Mutating a nanobody against ribosomal protein uL24

The target is large ribosomal subunit protein uL24 from Planctomycetota.

Target sequence: MARNVKKGDVVAVITGDDRGKTGEVIRVFARDRKVLVQGVNRVYRHLRPSRRHPHGGRIQKEMPISISNVLPIDPKTNQPTRVGFKINEDGSKERVARKSGQSLGTVRKAKK

Starting nanobody, numbered sequentially along the chain: EVKLVESGGGLVQPGGSLRLSCAASGGTSLSNFAGWYRQTPGKQRDLVADILSPSYKRYGDSVKGRFTISRDNTKNTVYLQMNSLKPEDTAVYYCARAELGTFGITEESYPYWGQGTQVTVSS

Backbone model:
């Protein structure tokens, strides 16, 4: 199933070790078909002392997961949703939640 | 320890505007999800607005069109712009924040709350 996922979407993880977790998509890696989701797939990273982290230390950070492991959450129902598309009268195209019709954002602006 | 500090409340005339701020500190486990609730004496706490992402905002029916929630993730701060204020908006306003990796998204999912800031709309 194609996943239409953009930065700023709120998604649920539908498979794997993080199944059931929700978070905001912070980055999309389109070539690799992966996403970074806040709070998902966190690992420890050792930081050497630097100007930005003068004491160094160990931090947690998110690592990419497959885009196929997530679904956007419908803002109206707060449930995971499949994505549909709607073409508006002005020619613009929107992503919509399939059951509710709620917009998930514009993918093509209106033609001039 | 997570601390949420609300500010920006006060006394304002009907029709006026206020901007509330909620700065979070002391936590590395907070998600970007945040909300504002309000409570009047003798009543339950009501959702005013929450923001899950720039494109996922929810508003209580009585404030739609008048209030706007926003956030600045670099400052770990959430804002509530309140316009066209009415006496009925008089309440204590509370900021709420969620943890990373929460299961589901519900209003009851917010474990962290500020101490509140008073908003009074009176002529």
């Amino acid at each position: 199933m194609a996943r239409n996922v953009k930065k700023g979407d709120v998604v649920a993880v539908i498979t794997g070790d993080d199944r059931g977790k929700t978070g905001e998509v912070i980055r999309v890696f389109a070539r690799d078909r992966k996403v970074l989701v806040q709070g998902v797939n966190r690992v420890y990273r050792h930081l050497r002392p630097s100007r930005r982290h003068p004491h160094g230390g160990r931090i947690q950070k998110e690592m990419p997961i497959s885009i196929s492991n997530v679904l956007p959450i419908d803002p109206k129902t707060n449930q995971p949703t499949r994505v549909g598309f709607k073409i508006n009268e002005d020619g613009s195209k929107e992503r919509v939640a399939r059951k509710s019709g709620q917009s998930l954002g514009t993918v093509r602006k209106a033609k001039k | 320890e997570v601390k949420l500090v609300e500010s920006g409340g006060g006394l304002v005339q009907p029709g006026g505007s206020l901007r509330l701020s909620c700065a979070a500190s002391g936590g590395t486990s907070l998600s970007n999800f945040a909300g504002w609730y309000r409570q009047t004496p003798g009543k339950q706490r009501d959702l005013v607005a929450d923001i899950l992402s720039p494109s996922y905002k929810r508003y209580g029916d009585s404030v739609k069109g008048r209030f706007t929630i926003s956030r600045d993730n670099t400052k770990n701060t959430v804002y509530l712009q309140m316009n066209s204020l009415k006496p009925e908006d008089t309440a204590v306003y509370y900021c709420a924040r969620a943890e990373l990796g929460t299961f589901g998204i519900t209003e009851e999912s917010y474990p962290y709350w500020g101490q509140g800031t008073q908003v009074t709309v009176s002529s």

All structures and binding effects here come from computation, not from measurement.

The binder's Gly104, in CDR3, grazes target Gly20 and Thr22. If the starting design, our first baseline, acquires G104R, which way does binding move? Probably nowhere; the prediction stays about flat. The arginine only brushes target Asn78 and Gln79, apparently too lightly to matter, and is not kept.

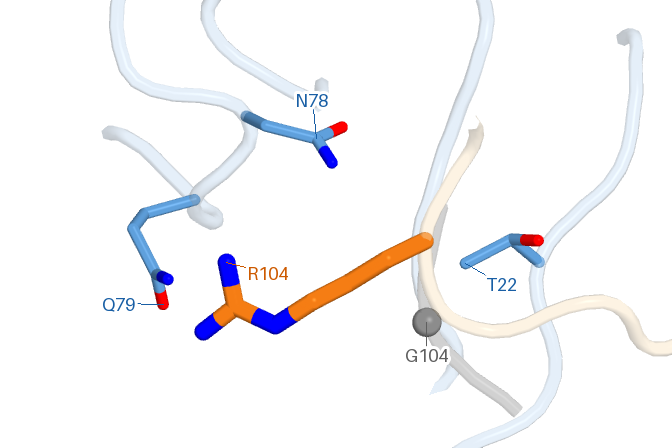
G104R near target Thr22, Asn78 and Gln79, with the old side chain gray, the new one orange and target residues blue. Each close-up shows one of several predicted models, with close polar atoms joined by dashes; the discussion ignores those that don't recur across predictions.

The binder's Ser55, in CDR2, skims target Gly8, while its Phe103, in CDR3, rests on target Gly20 and Lys21. Can I order S55R+F103P without worrying about losing binding? Yes, binding is predicted to improve. Arg55 forms a salt bridge with target Asp9, hydrogen-bonds to the Lys7 backbone and lies against Gly8, though near the like-charged Arg95. Pro103 makes little contact, and binder Arg58 gains a hydrogen bond to the target's Pro75 backbone. The salt bridge may explain the gain, but neither mutation is tested alone. Both join the baseline.

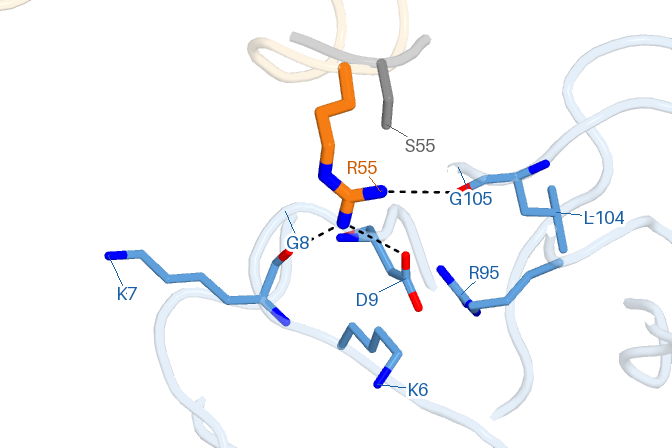
S55R with target Lys7, Gly8, Asp9 and Arg95.

The binder's Gly104 now just grazes target Thr22. Does G104I make the association less stable? No, predicted stability is about the same. Isoleucine finds no lasting partner, which suggests that side chains here have little to reach. Glycine stays.

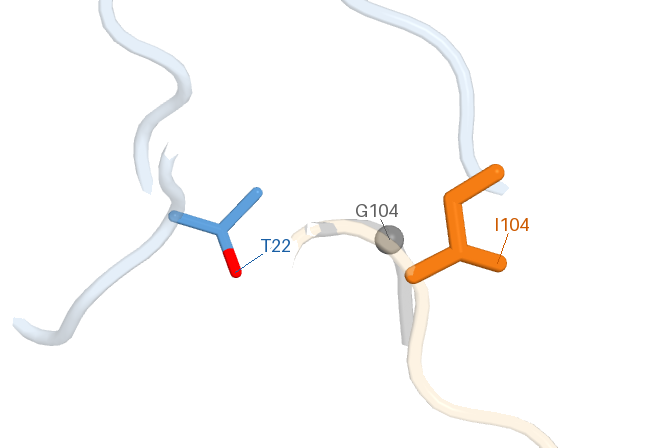
G104I with target Thr22.

The binder's Gly101, in CDR3, lightly touches target Lys21, Thr22 and Gly39. Would the G101Q mutant hurt the binder's grip? Yes, it is expected to weaken binding. Glutamine lies against target Lys21 and Gly39 and hydrogen-bonds to the Gly39 backbone, while binder Arg58 loses its bond to target Pro75. Despite the added contacts, the loop may need glycine's small size or flexibility, and the baseline stands.

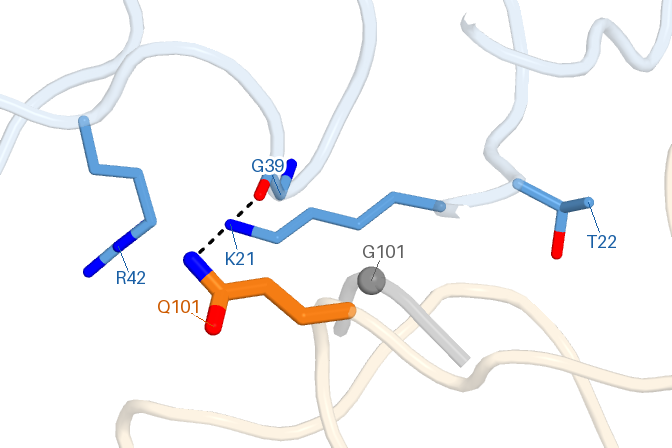
G101Q with target Lys21, Thr22, Gly39 and Arg42.

In the binder's CDR2, Leu52 brushes target Val10 and Glu24, and Tyr56 sits against target Asp9, Val10, Pro75 and Leu104. Where does binding go if the baseline takes on L52E+Y56I? Sharply downward, by prediction. The mutant cannot be placed reliably on the target and is dropped. An acid near target Glu24 or the loss of the aromatic ring could be responsible; the two cannot be separated here.

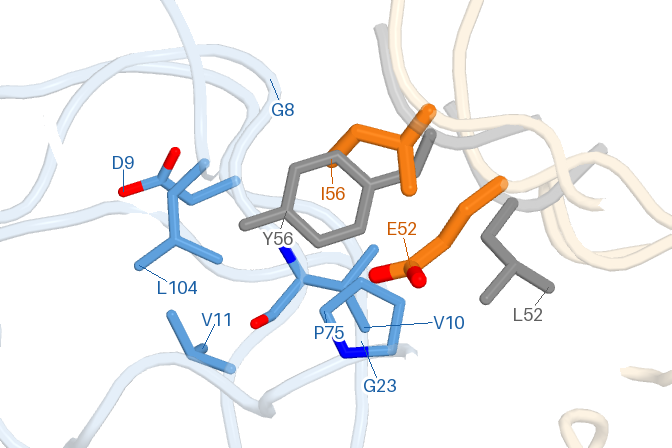
L52E+Y56I laid onto the baseline's pose, with target Asp9, Val10, Pro75 and Leu104.

The binder's Leu30, in CDR1, skims target Gln38. Its Ser53, in CDR2, nestles against target Gly8 and Glu24 and hydrogen-bonds to the Gly8 backbone. Is L30K+S53K safe to order? No, predicted binding drops steeply. No dependable bound arrangement emerges. Lysine may be too long for the serine's niche, although either mutation could do the damage, and neither is kept.

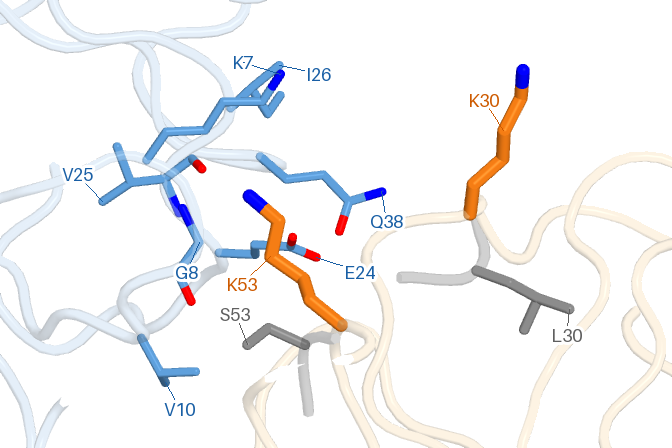
L30K+S53K laid onto the baseline's pose, with target Lys7, Gly8, Glu24 and Gln38.

The binder's Ser31, in CDR1, has only glancing contact with target Gln38. Does S31E destabilize the complex? Yes, the modelled association becomes much less stable. With the binder's placement uncertain, there are no contacts to explain why, though repulsion from nearby target Glu24 is plausible. Serine remains.

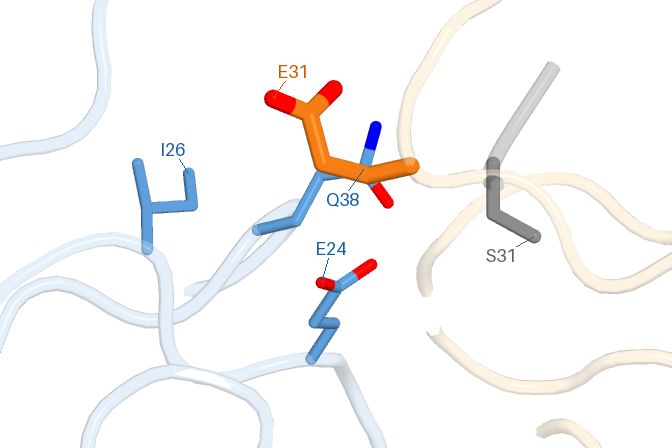
S31E laid onto the baseline's pose, with target Glu24, Ile26 and Gln38.

The binder's Leu30 only just reaches target Gln38. Would L30D loosen the binder's hold? Yes, it is predicted to weaken binding greatly. This mutant also lacks a trustworthy position on the target and is set aside. Leucine may help shape CDR1, or charge may be unwelcome in this stretch. Light contact does not guarantee that a residue is free to change.

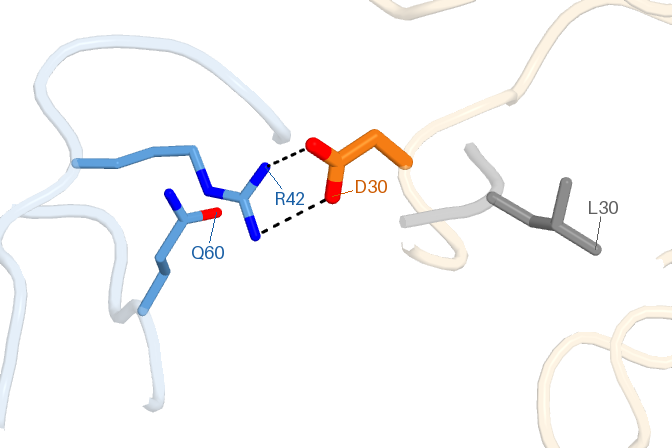
L30D with target Arg42 and Gln60.

Back in CDR3, binder Gly101 skims target Lys21, Thr22 and Gly39. Supposing the baseline acquires G101N, which direction does binding move? Downward, the prediction says. Asparagine leans on target Lys21 but forms no hydrogen bond with the target. Both amides fare worse than glycine, supporting the idea that this spot needs a tiny or flexible residue, so Gly101 stays.

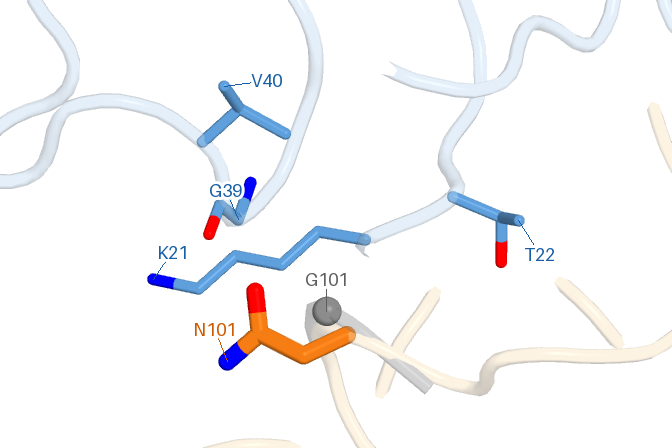
G101N with target Lys21, Thr22, Gly39 and Val40.

The binder's Ala34, in CDR1, has no persistent contact with the target. Can I order A34G without giving up binding? Yes, binding is expected to improve. Glycine makes no lasting contact either, and binder Arg58 loses its hydrogen bond to target Pro75, so the contacts do not explain the gain. A freer backbone might help neighbouring residues settle. A34G enters the baseline.

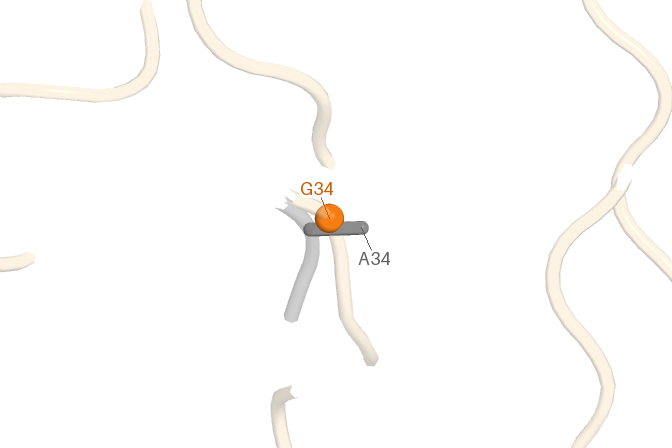
A34G, with no target residue close enough to be drawn.

The binder's Leu100, in CDR3, rests against target Gln38, Gly39 and Arg42. Does L100E make the association less stable? Yes, far less stable in the prediction. Glutamate still lies against target Gln38 and Gly39, adding a hydrogen bond to Gln38 and a salt bridge with Arg42, but it comes close to the acidic Glu62. Binder Leu30 gains a backbone hydrogen bond to target Gln38, while binder Arg55 loses one that it makes in the baseline to the target's Leu104 backbone. Repulsion and the cost of stripping water from a charge probably outweigh the new bonds. Leucine is retained.

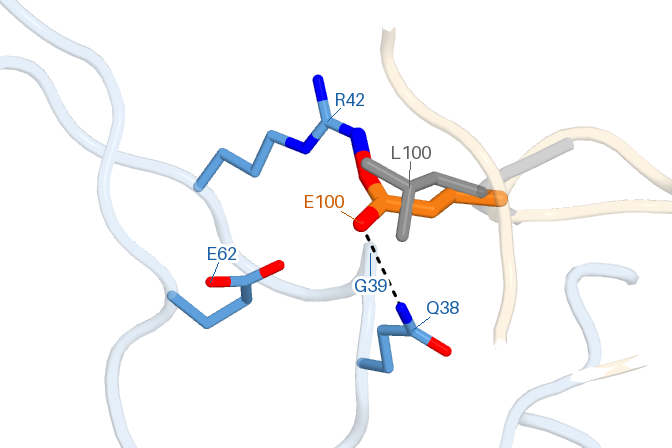
L100E with target Gln38, Gly39, Arg42 and Glu62.

The binder's Asn32, in CDR1, hydrogen-bonds to target Glu24 and Gln38, and also holds Gln38 through packing and a backbone bond. Would N32T hurt the grip? Yes, computed binding weakens. Threonine keeps only a hydrogen bond to target Gln38. Binder Ser53 also slips off target Gly8, and binder Arg55 loses its bond to target Leu104. The shorter, branched side chain seems unable to span both partners, so asparagine stays.

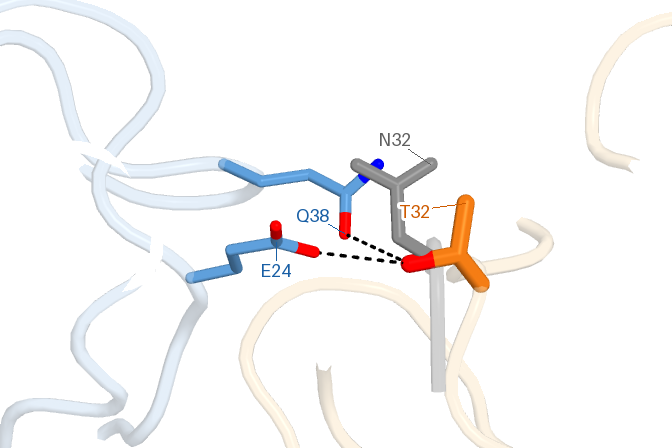
N32T with target Glu24 and Gln38.

The binder's Tyr56 covers target Asp9, Val10, Pro75 and Leu104, and in this baseline hydrogen-bonds to the Ile73 backbone. Which way would Y56R move binding? Downward, according to the prediction. Arginine retains only the contact with target Val10, and binder Arg55 stops resting on target Gly8. A flexible, charged chain is probably a poor substitute for a ring on this largely nonpolar patch. The baseline is unchanged.

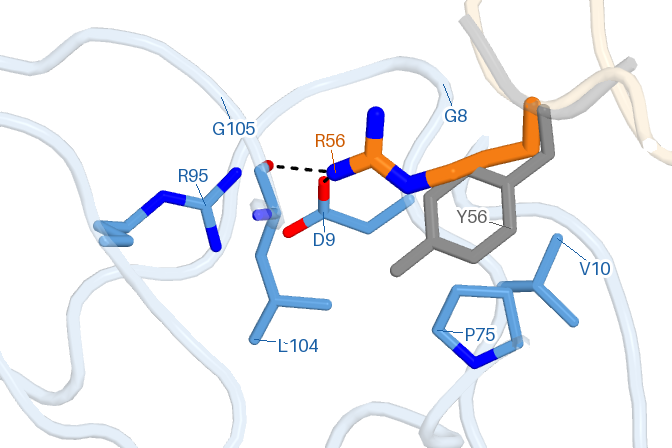
Y56R with target Asp9, Val10, Pro75, Arg95 and Leu104.

With binder Tyr56 still on that patch and bonded to target Ile73, can I order Y56F without fear of losing binding? Yes, modelled binding improves. Phenylalanine gives up the hydrogen bond and settles against target Val10, Ile73 and Pro75. The ring seems to be what counts, and it may fit these nonpolar residues better without the hydroxyl. Y56F is carried forward.

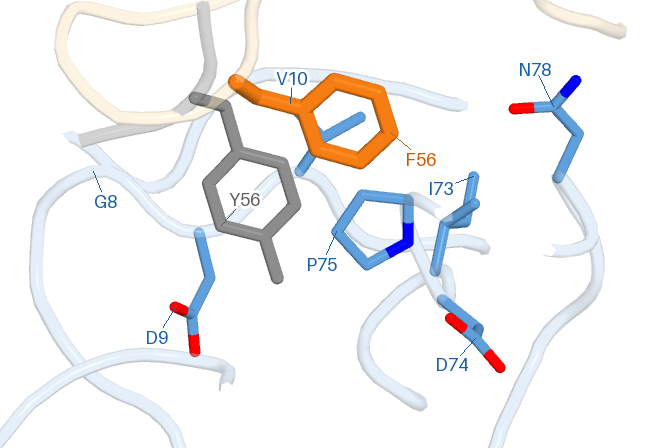
Y56F with target Asp9, Val10, Ile73 and Pro75.

The binder's Phe56 now lies on target Val10, Ile73 and Pro75. Is the complex less stable with F56N? Yes, predicted stability falls a long way. Asparagine reaches only target Val10. Binder Leu52 also comes to rest on that valine, while binder Arg55 loses its bond to target Leu104. A small polar side chain likely leaves the patch poorly covered, and phenylalanine stays.

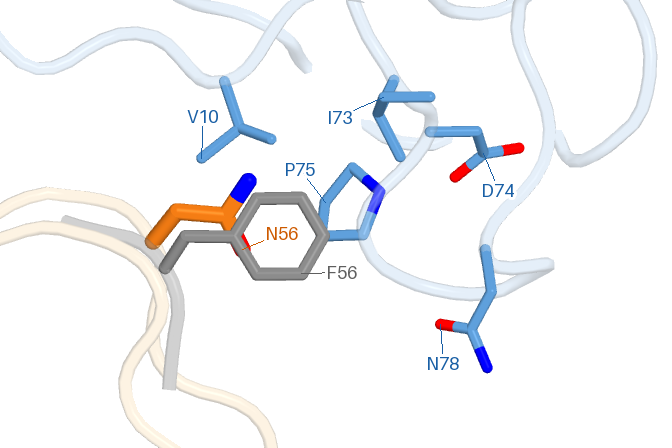
F56N with target Val10, Ile73 and Pro75.

The binder's Phe33, in CDR1, presses on target Val10, Gly23 and Glu24. Would the F33T mutant hold the target less firmly? Yes, weaker binding is predicted. Threonine has no lasting target contact. Binder Asn32 loses its side-chain bonds to target Glu24 and Gln38, and binder Thr102 loses its backbone pairing with target Thr22. In exchange, binder Gly101 and Pro103 engage that threonine, and binder Leu52 meets target Val10. The ring appears to hold its neighbours in position as well as covering the target, and it is kept.

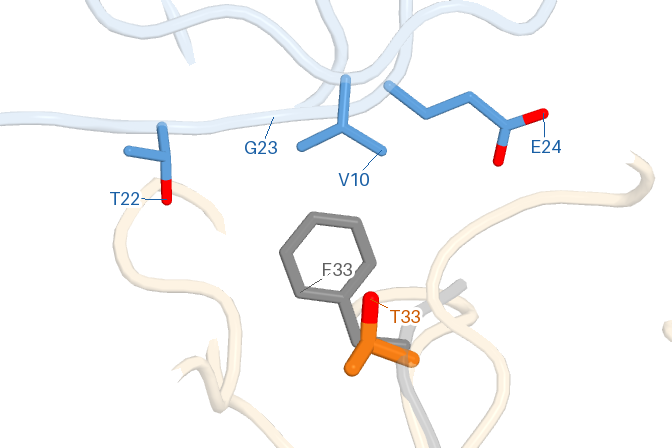
F33T with target Val10, Thr22, Gly23 and Glu24.

Which design comes out best overall? The one carrying A34G+S55R+Y56F+F103P. It is predicted to bind far better than the start, with moderate confidence in the modelled interface.

Final sequence: EVKLVESGGGLVQPGGSLRLSCAASGGTSLSNFGGWYRQTPGKQRDLVADILSPRFKRYGDSVKGRFTISRDNTKNTVYLQMNSLKPEDTAVYYCARAELGTPGITEESYPYWGQGTQVTVSS

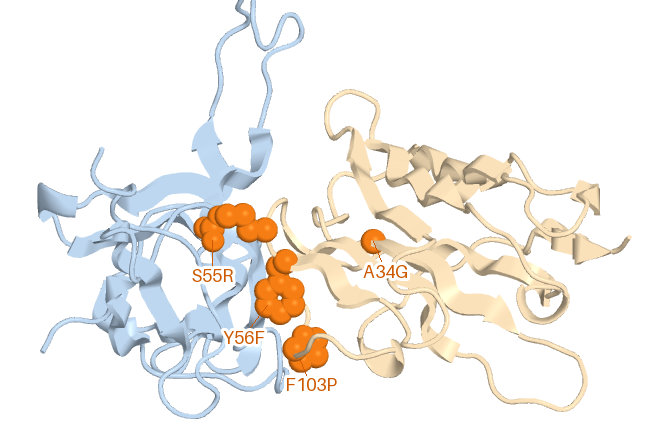
The final complex, with the target pale blue, the binder pale orange and side chains that differ from the start as orange spheres.

What does this target want from a binder? The predictions favor aromatic rings around target Val10: binder Phe33 toward target Gly23 and Glu24, and binder Phe56 toward target Ile73 and Pro75. They favor nonpolar Leu100 against target Gln38, Gly39 and Arg42, and Asn32 linking target Glu24 and Gln38. Glycine is preferred at binder positions 34 and 101, and Arg55, which pairs with target Asp9, is favored in combination with Pro103.

Other modelled contacts are not tested individually: binder Ser53 with target Gly8, Arg58 with target Asn78, Arg71 with target Glu24, Thr102 with target Thr22, and Ile105 with target Ile73. The predictions argue against acids at binder positions 30, 31 and 100, amides at 101, and removing the rings at 33 or 56. They favor preserving this fit over adding hydrogen bonds or salt bridges at its expense.